Fitting a nanobody to a Tox-GHH domain-containing protein

A lysine on a loop, next to a helical patch of leucine and isoleucine side chains, marks the site where this nanobody meets its target, a Tox-GHH domain-containing protein from the Terrabacteria group. All structures here are predictions, and each effect on binding is computed from the modelled interface rather than measured.

Target sequence: MNGSVGIGEHKVAEKVIAERTKGLDLRKHPIQRKQLSAKKMKELKGKIENRTITKIEYENYNWNKKFAKHRNTGVNEFWYQERQRILNKENPTRNWDKQQLNDILNGKKPKVDGKTVQGHHSYSASQYPHLANKGEIIYPATPNEHFNGWHGGNWKNSLPGERIKPIDDF

Starting nanobody sequence: QVQLQESGGGLVQAGGSLRLSCAASGSISNFISNGWYRQAPGKQRELVAVIYGDVSSPADSVKGRFTISRDNAKNTVYLQMDSLRPEDTAVYYCNADTNTLTRIDYWGQGTQVTVSS

A model of the two together, with the target as the first chain:
């Protein structure tokens, strides 16, 4: 498999995502909380243990913990949805070979060239936190496709979208 | 060319059981999936059950009552149908797919199942 995502693959992914998200609120979320790096989260956990954390730091830490669970839910929902598509003889998101199908059906993530397929959030988790738990916005990508094709070699790149409805944090 | 032939259909009273067989003219280990569909008069053909390797999935309408299985040594796919109801009356078709999950490469000719009340 080619390690880079080409224009044709992007168009296919965009079409699939557009179809699956028709019923979702695709506006940017009005509440913008800062996503913290794994390094910063570890630092803040240390401040909790040392009782040096501020109230603001603690609030940000807790939000990021909840948000991480929310994002993981989205990826897990995608693989559940993909399994159901396969079992219902519906079009899968990608063409899977026999071993990959077996992995998906047994609750394992498939591999391409020995590398585990990842769930790419087509809508930035920072700008669309209310969508981060939705399998509908996830597209399966190899680590190389995910980093180089979808993010252009920068983890902060994501597909833009429309503003979200301002109701709550999620 | 792979040919699929169903057998085991017939007339059965409600609450009874039948076992359908689908014999393949070639090795069934080459198929990605095998399945059973049914079509009642005036209705569209609907999925009854599918099996991928050792993972089976009956449709919701027959879950708990029907079981799909395969025997690679006999090149045969089975549908065990228990607790039959009049609404299970249909022509049952077996199928196979060698290349994709969404296309059915091969179909059998069908076998009639009639469930009397």
């Amino acid at each position: 498999m080619n390690g880079s995502v080409g224009i044709g693959e992007h168009k296919v992914a965009e079409k699939v995502i557009a179809e699956r998200t028709k019923g979702l609120d695709l506006r940017k979320h009005p509440i913008q909380r800062k996503q913290l790096s794994a390094k910063k989260m570890k630092e803040l956990k240390g401040k909790i243990e040392n009782r040096t954390i501020t109230k603001i730091e603690y609030e940000n830490y807790n939000w990021n913990k909840k948000f991480a669970k929310h994002r993981n839910t989205g990826v897990n929902e995608f693989w559940y949805q993909e399994r159901q598509r396969i079992l219902n003889k519906e079009n899968p998101t990608r063409n899977w070979d026999k071993q990959q199908l077996n992995d998906i059906l047994n609750g394992k993530k498939p591999k391409v060239d020995g590398k585990t397929v990842q769930g790419h959030h087509s809508y930035s988790a920072s700008q669309y936190p209310h969508l981060a738990n939705k399998g509908e916005i996830i597209y399966p990508a190899t680590p190389n496709e995910h980093f180089n094709g979808w993010h252009g070699g920068n983890w902060k790149n994501s597909l833009p979208g429309e503003r979200i409805k301002p109701i709550d944090d999620f | 060319q792979v040919q699929l032939q169903e057998s085991g259909g017939g007339l059965v009273q409600a609450g009874g059981s039948l076992r359908l067989s689908c014999a393949a003219s070639g090795s069934i280990s080459n198929f990605i999936s095998n399945g059973w569909y049914r079509q009642a008069p005036g209705k569209q053909r609907e999925l009854v059950a599918v099996i991928y390797g050792d993972v089976s999935s009956p449709a919701d309408s027959v879950k708990g009552r029907f079981t799909i299985s395969r025997d690679n040594a006999k090149n045969t796919v089975y549908l065990q149908m228990d607790s039959l109801r009049p609404e299970d009356t249909a022509v049952y078709y077996c199928n196979a797919d060698t290349n994709t999950l969404t296309r059915i490469d091969y179909w059998g000719q069908g076998t009639q199942v009639t469930v009397s009340s």

Numbering runs sequentially along each chain, not by an antibody scheme. At the start, target Lys89 forms a salt bridge with binder Asp97 and a hydrogen bond with binder Ser33, and rests against binder Leu47 and Val50. CDR2 covers target Ile86, Leu87 and Leu105, while CDR1 reaches target Lys98. This nanobody is the first working design, and each variant is compared with the working design of the moment.

The first variant, p.Leu101Gln, replaces a CDR3 leucine that packs against target Ile86 and Leu101 and makes a backbone hydrogen bond to target Lys89. It ranks lower and is set aside. The variant cannot be placed reliably, perhaps because a polar amide suits this hydrophobic surface poorly.

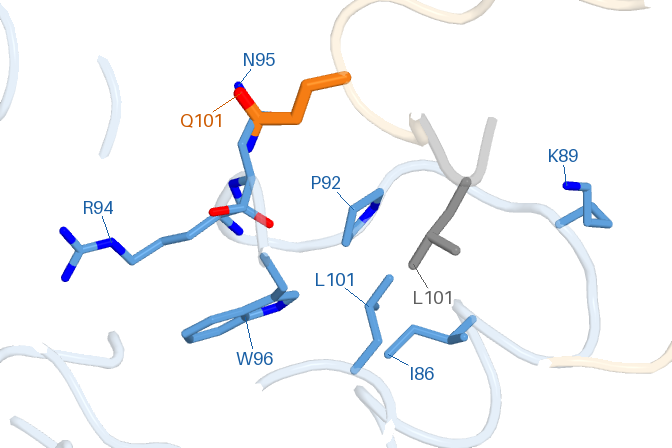
Binder p.Leu101Gln is overlaid on the earlier pose, with the old side chain gray, the new one orange, and target residues including Ile86, Lys89 and Leu101 blue. In every panel, a dashed line is a polar contact in that particular model; the discussion ignores those that don't recur across predictions.

Next, p.Ser57Asn and p.Ile104Met alter a CDR2 serine lying against target Leu87 and a CDR3 isoleucine that grazes target Lys89. The modelled interface improves, and both are kept. Asn57 retains the packing and adds a hydrogen bond to the Leu87 backbone, while Met104 makes no lasting contact. Elsewhere, binder Ile32 meets target Leu101 and binder Thr100 hydrogen-bonds to target Asn95. The longer reach of asparagine is a plausible cause, though neither substitution is tested alone.

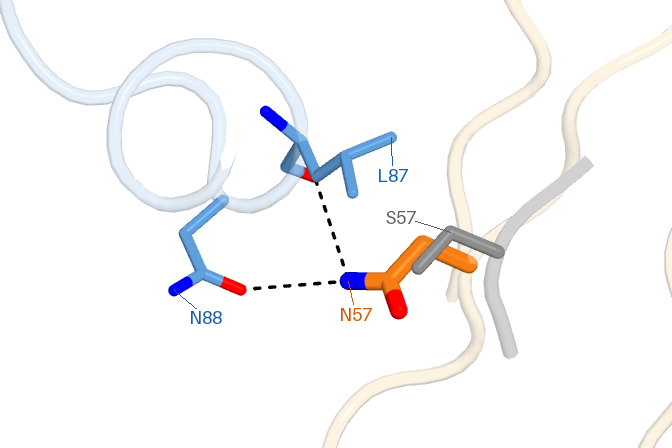
Binder p.Ser57Asn appears with target Leu87 and Asn88.

The substitutions p.Asn30Asp, p.Val55Ile and p.Thr102Asn come together. In the working design, Asn30 brushes target Lys98, Val55 only skims target Leu87, Leu105 and Asn106, and Thr102 has no stable partner. This variant ranks higher and becomes the working design. Ile55 packs against target Leu105, while positions 30 and 102 engage no more than before. Binder Thr100 gains a backbone hydrogen bond to target Asn95, and binder Val50 leaves target Leu87. Isoleucine's extra carbon may fill a small gap, but its share of the gain is not isolated.

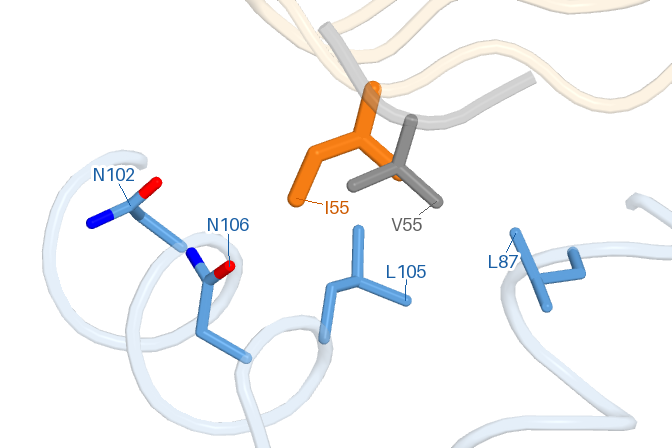
Binder p.Val55Ile is shown with target Leu87, Asn102, Leu105 and Asn106.

With p.Ser56Thr, a methyl group is added to a CDR2 residue that has no consistent contact with the target. The ranking is essentially unchanged, so serine stays. Threonine finds no partner either, which probably explains the indifference.

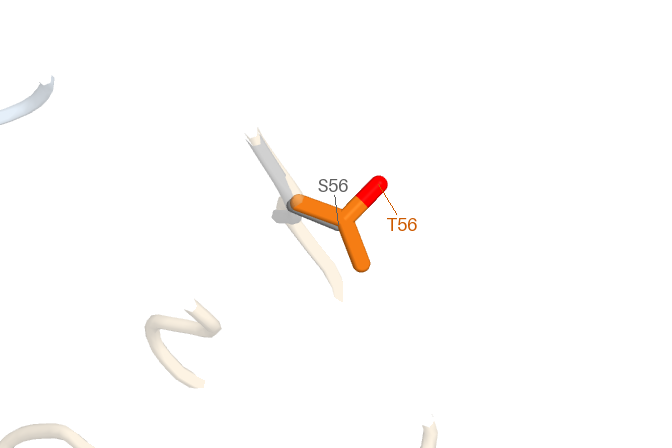
Binder p.Ser56Thr has no target residue near enough to draw.

Another variant pairs p.Tyr52Leu with p.Thr100Arg. Tyr52 in CDR2 hydrogen-bonds to the backbone of target Ile86 and lies against target Ile86, Leu101 and Leu105. Thr100 in CDR3 touches target Pro92 and Leu101 and hydrogen-bonds to target Asn95 and the Trp96 backbone. The modelled interface deteriorates sharply, and the pair is dropped. No dependable pose emerges. Leucine lacks tyrosine's ring and hydroxyl, and arginine may crowd the threonine site, so either could be responsible.

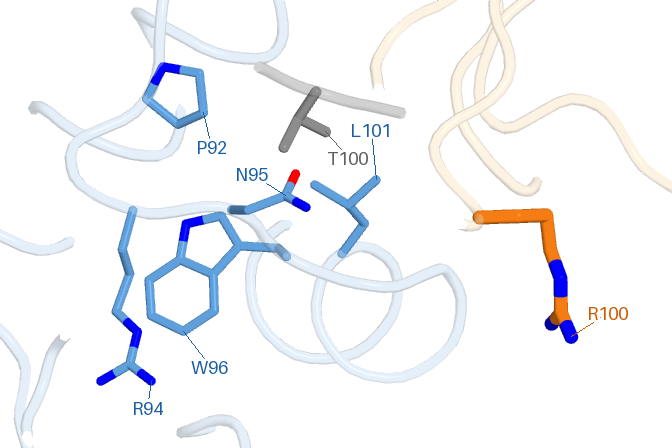
Binder p.Thr100Arg is overlaid on the earlier pose near target Pro92, Asn95, Trp96 and Leu101.

The substitution p.Asn99Gly removes a CDR3 side chain in glancing contact with target Asn95. The variant ranks higher and is carried forward. Glycine itself holds no contact, but its neighbours rearrange: binder Leu101 packs against target Leu101, and binder Asn102 both touches and hydrogen-bonds to target Lys89. Binder Ile32 and Tyr52 release target Leu101, and binder Thr100 releases target Pro92. Glycine's backbone freedom probably lets the loop settle differently.

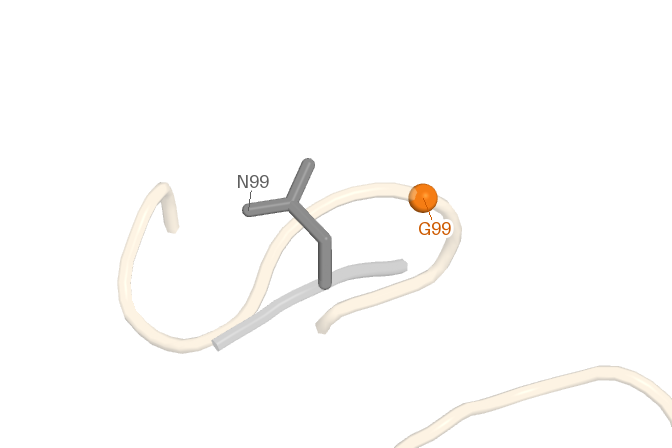
Binder p.Asn99Gly is shown with the old binder overlaid on the new pose and no target residue in range.

Further along CDR3 come p.Leu101Arg, p.Asn102Asp and p.Asp105Glu. The leucine touches target Leu101, the asparagine hydrogen-bonds to target Lys89 and the Glu90 backbone, and the aspartate has no regular partner. The combination ranks lower and is not kept. In a shifted pose, Arg101 forms a salt bridge with target Glu9 and engages target Asn95, Asp102 merely brushes that same asparagine, and Glu105 stays free. The new salt bridge apparently does not make up for the lost packing and hydrogen bonds.

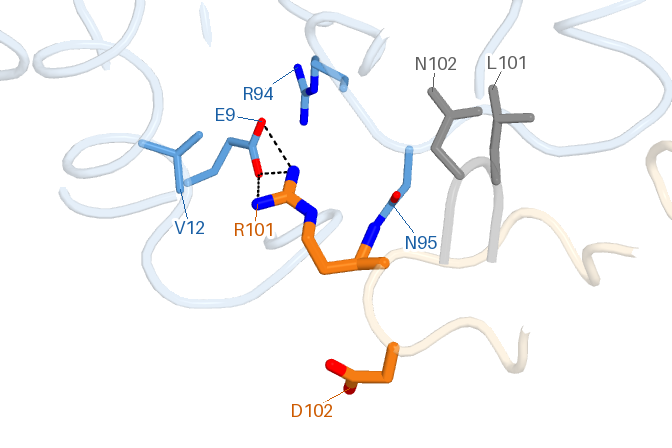
Binder p.Leu101Arg and p.Asn102Asp appear in the new pose with target Glu9, Val12, Arg94 and Asn95.

In CDR1, p.Phe31Ile changes a residue whose backbone hydrogen-bonds to target Lys98. The modelled interface deteriorates, so phenylalanine remains. The backbone bond survives and binder Ile32 gains contact with Lys98, but CDR3 loses its packing on target Leu101 and the contacts between binder Asn102 and target Lys89. Contacts at position 31 do not explain the result; the ring may help support CDR3.

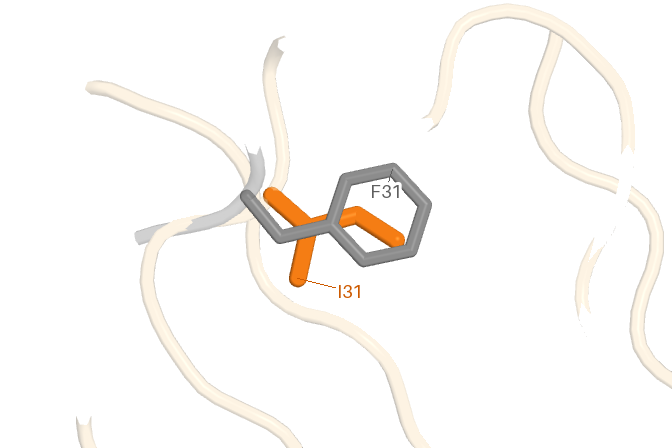
Binder p.Phe31Ile is shown with no target residue close enough to include.

The next variant combines p.Asp30Asn, p.Tyr52Ser and p.Ile55Met. Asp30 lightly touches target Lys98, Tyr52 holds target Ile86 and Leu105, and Ile55 also rests on Leu105. It ranks far lower and is discarded. The nanobody adopts a different pose, with a backbone hydrogen bond from Asn30 to target Lys98, Met55 against target Asn106, and Ser52 only skimming the helix. Loss of hydrophobic cover over target Ile86 and Leu105 is a likely reason.

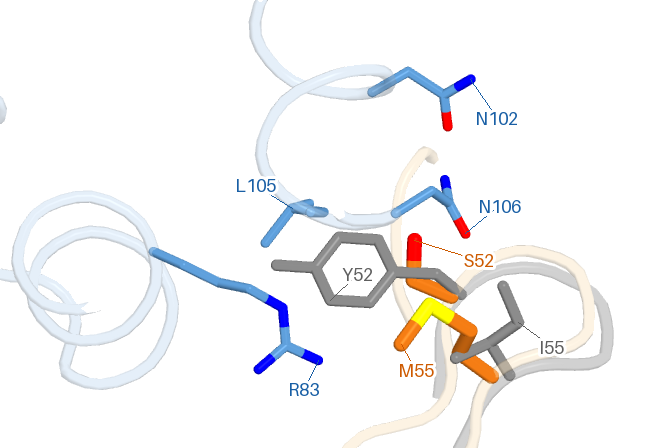
Binder p.Tyr52Ser and p.Ile55Met appear in the new pose with target Arg83, Asn102, Leu105 and Asn106.

In p.Val50Thr with p.Ile55Asn, the outgoing CDR2 residues lie against target Lys89 and Leu105, respectively. The modelled interface deteriorates severely, and neither change is retained. The prediction gives no trustworthy placement. Both substitutions put polar groups where hydrocarbon had packed, and burying these without hydrogen-bond partners is expected to be costly.

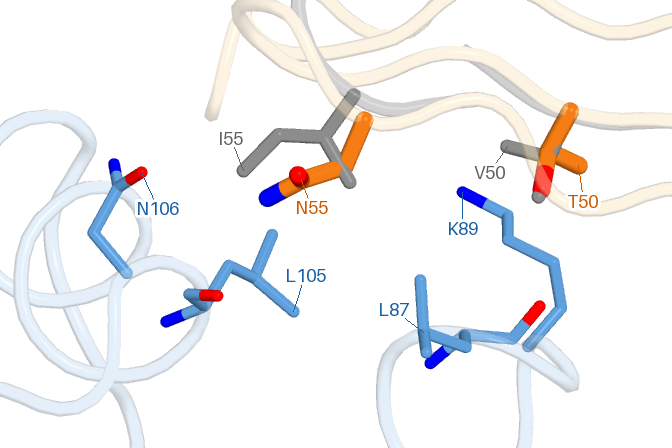
Binder p.Val50Thr and p.Ile55Asn are overlaid on the earlier pose with target Leu87, Lys89, Leu105 and Asn106.

The pair p.Ile55Val and p.Leu101Val shortens the side chains that meet target Leu105 and Leu101. This variant ranks much lower, leaving the working design as it is. The pose shifts, Val55 scarcely reaches target Leu105 and Asn106, and Val101 holds nothing steadily. Hydrogen bonds from binder Phe31 to target Lys98 and binder Asn102 to target Lys89 also disappear. Hydrophobic character seems insufficient without enough reach.

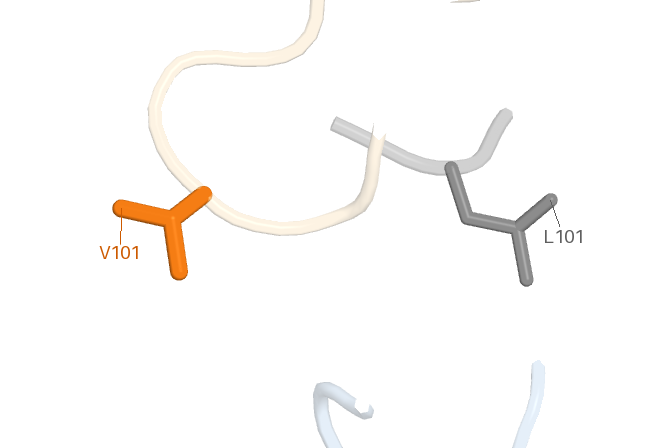
Binder p.Leu101Val is shown in the new pose, with no target residue within drawing distance.

Next, p.Tyr52Trp and p.Asn102Asp replace the tyrosine bonded to target Ile86 and the asparagine bonded to target Lys89 and Glu90. The ranking falls steeply, and both are rejected. The pose is too uncertain to assign contacts. Tryptophan is bulkier and lacks the hydroxyl, while an aspartate side chain cannot donate hydrogen bonds and may be repelled by Glu90. Either could account for the fall.

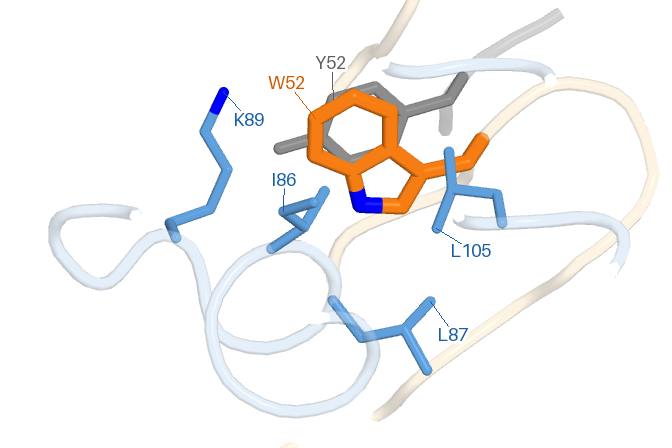
Binder p.Tyr52Trp is shown with target Ile86, Leu87, Lys89 and Leu105.

The substitutions p.Asp54Thr in CDR2 and p.Thr100Val and p.Arg103Pro in CDR3 affect residues that currently lack persistent target contacts. The variant ranks about level and is not adopted. Val100 packs against target Pro92, Asn95 and Leu101, while Thr54 and Pro103 stay unengaged. Binder Ile32 and Tyr52 regain target Leu101, but binder Leu101 trades it for target Asn91, and binder Asn102 lets go of target Lys89. Gains and losses appear to cancel.

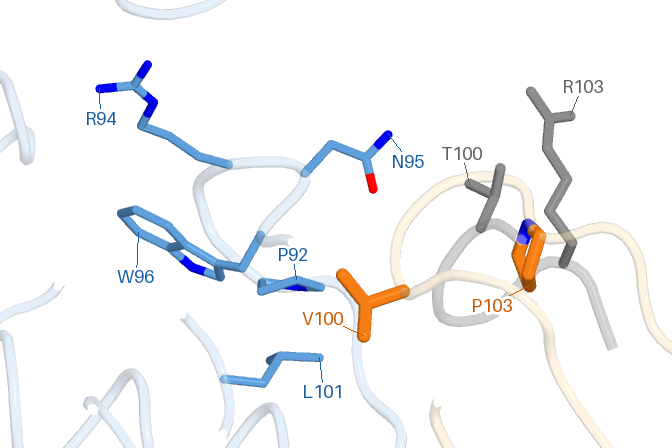
Binder p.Thr100Val and p.Arg103Pro appear in the new pose with target Pro92, Asn95, Trp96 and Leu101.

Aromatic rings enter with p.Asp30Trp, p.Val50Tyr and p.Ile55Tyr, at positions that graze target Lys98, rest on target Lys89 and rest on target Leu105, respectively. The modelled interface deteriorates greatly, and the set is abandoned. No convincing arrangement is found, possibly because the rings overfill spaces suited to smaller side chains.

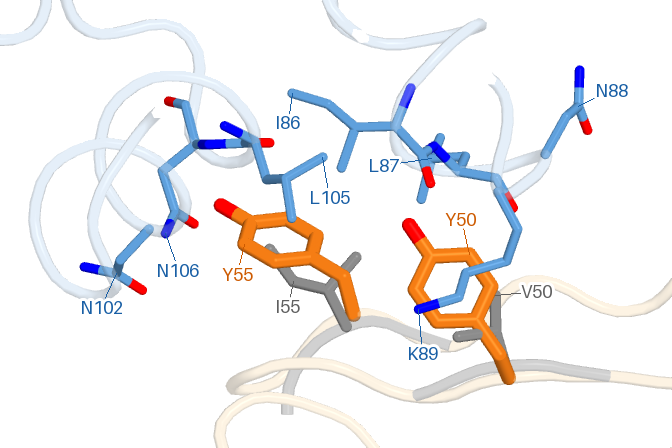
Binder p.Val50Tyr and p.Ile55Tyr are overlaid on the earlier pose near target Ile86, Leu87, Lys89 and Leu105.

On its own, p.Ile55Tyr replaces the isoleucine lying against target Leu105. It ranks far lower, so isoleucine stays. Tyr55 does pack against target Leu87 and Leu105, and binder Ile32 and Tyr52 gain contacts. However, the hydrogen bonds from binder Asn57 to target Leu87 and binder Asn102 to target Lys89 are lost, as is the packing between the two Leu101 residues. The ring probably fits only by unsettling the rest of the interface.

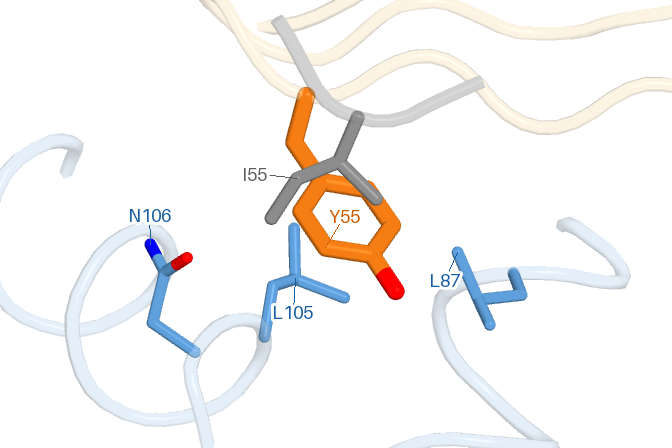
Binder p.Ile55Tyr is shown with target Leu87, Leu105 and Asn106.

The best design overall carries p.Asn30Asp, p.Val55Ile, p.Ser57Asn, p.Asn99Gly, p.Thr102Asn and p.Ile104Met. It ranks far higher than the starting nanobody, and its interface is predicted with moderate confidence.

Final nanobody sequence: QVQLQESGGGLVQAGGSLRLSCAASGSISDFISNGWYRQAPGKQRELVAVIYGDISNPADSVKGRFTISRDNAKNTVYLQMDSLRPEDTAVYYCNADTGTLNRMDYWGQGTQVTVSS

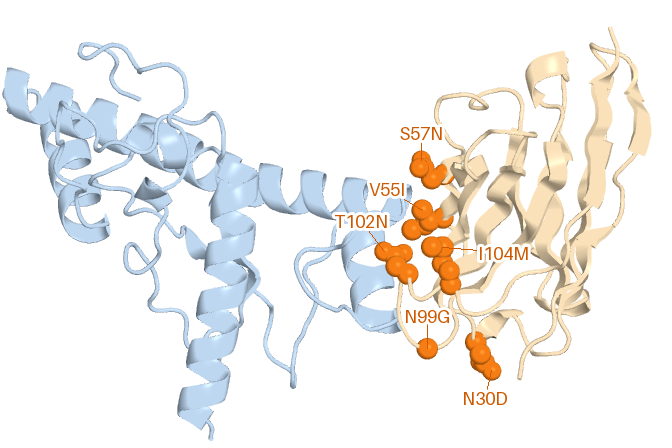
The whole final complex shows the target in pale blue, the binder in pale orange, and side chains that differ from the start as orange spheres.

The predictions favor a binder that surrounds target Lys89, with Asp97 supplying the opposite charge, Ser33 and Asn102 supplying hydrogen bonds, and Leu47 and Val50 supplying nonpolar packing. Over the target's hydrophobic patch they favor tyrosine at binder position 52 and medium-sized aliphatic side chains, isoleucine at 55 and leucine at 101. At the edges, binder Asn57 bonds to the backbone of target Leu87, and the backbones of binder Ser29 and Phe31 hold target Lys98. Glycine at 99 and phenylalanine at 31 are also preferred, probably for their influence on loop shape.

The clearest things to avoid are tyrosine at binder position 55, glutamine at 101 and isoleucine at 31. On the weaker evidence of combined substitutions, the predictions also disfavor replacing Tyr52, shortening 55 and 101, making 50 and 55 polar, and putting aspartate at 102, even with a target lysine nearby.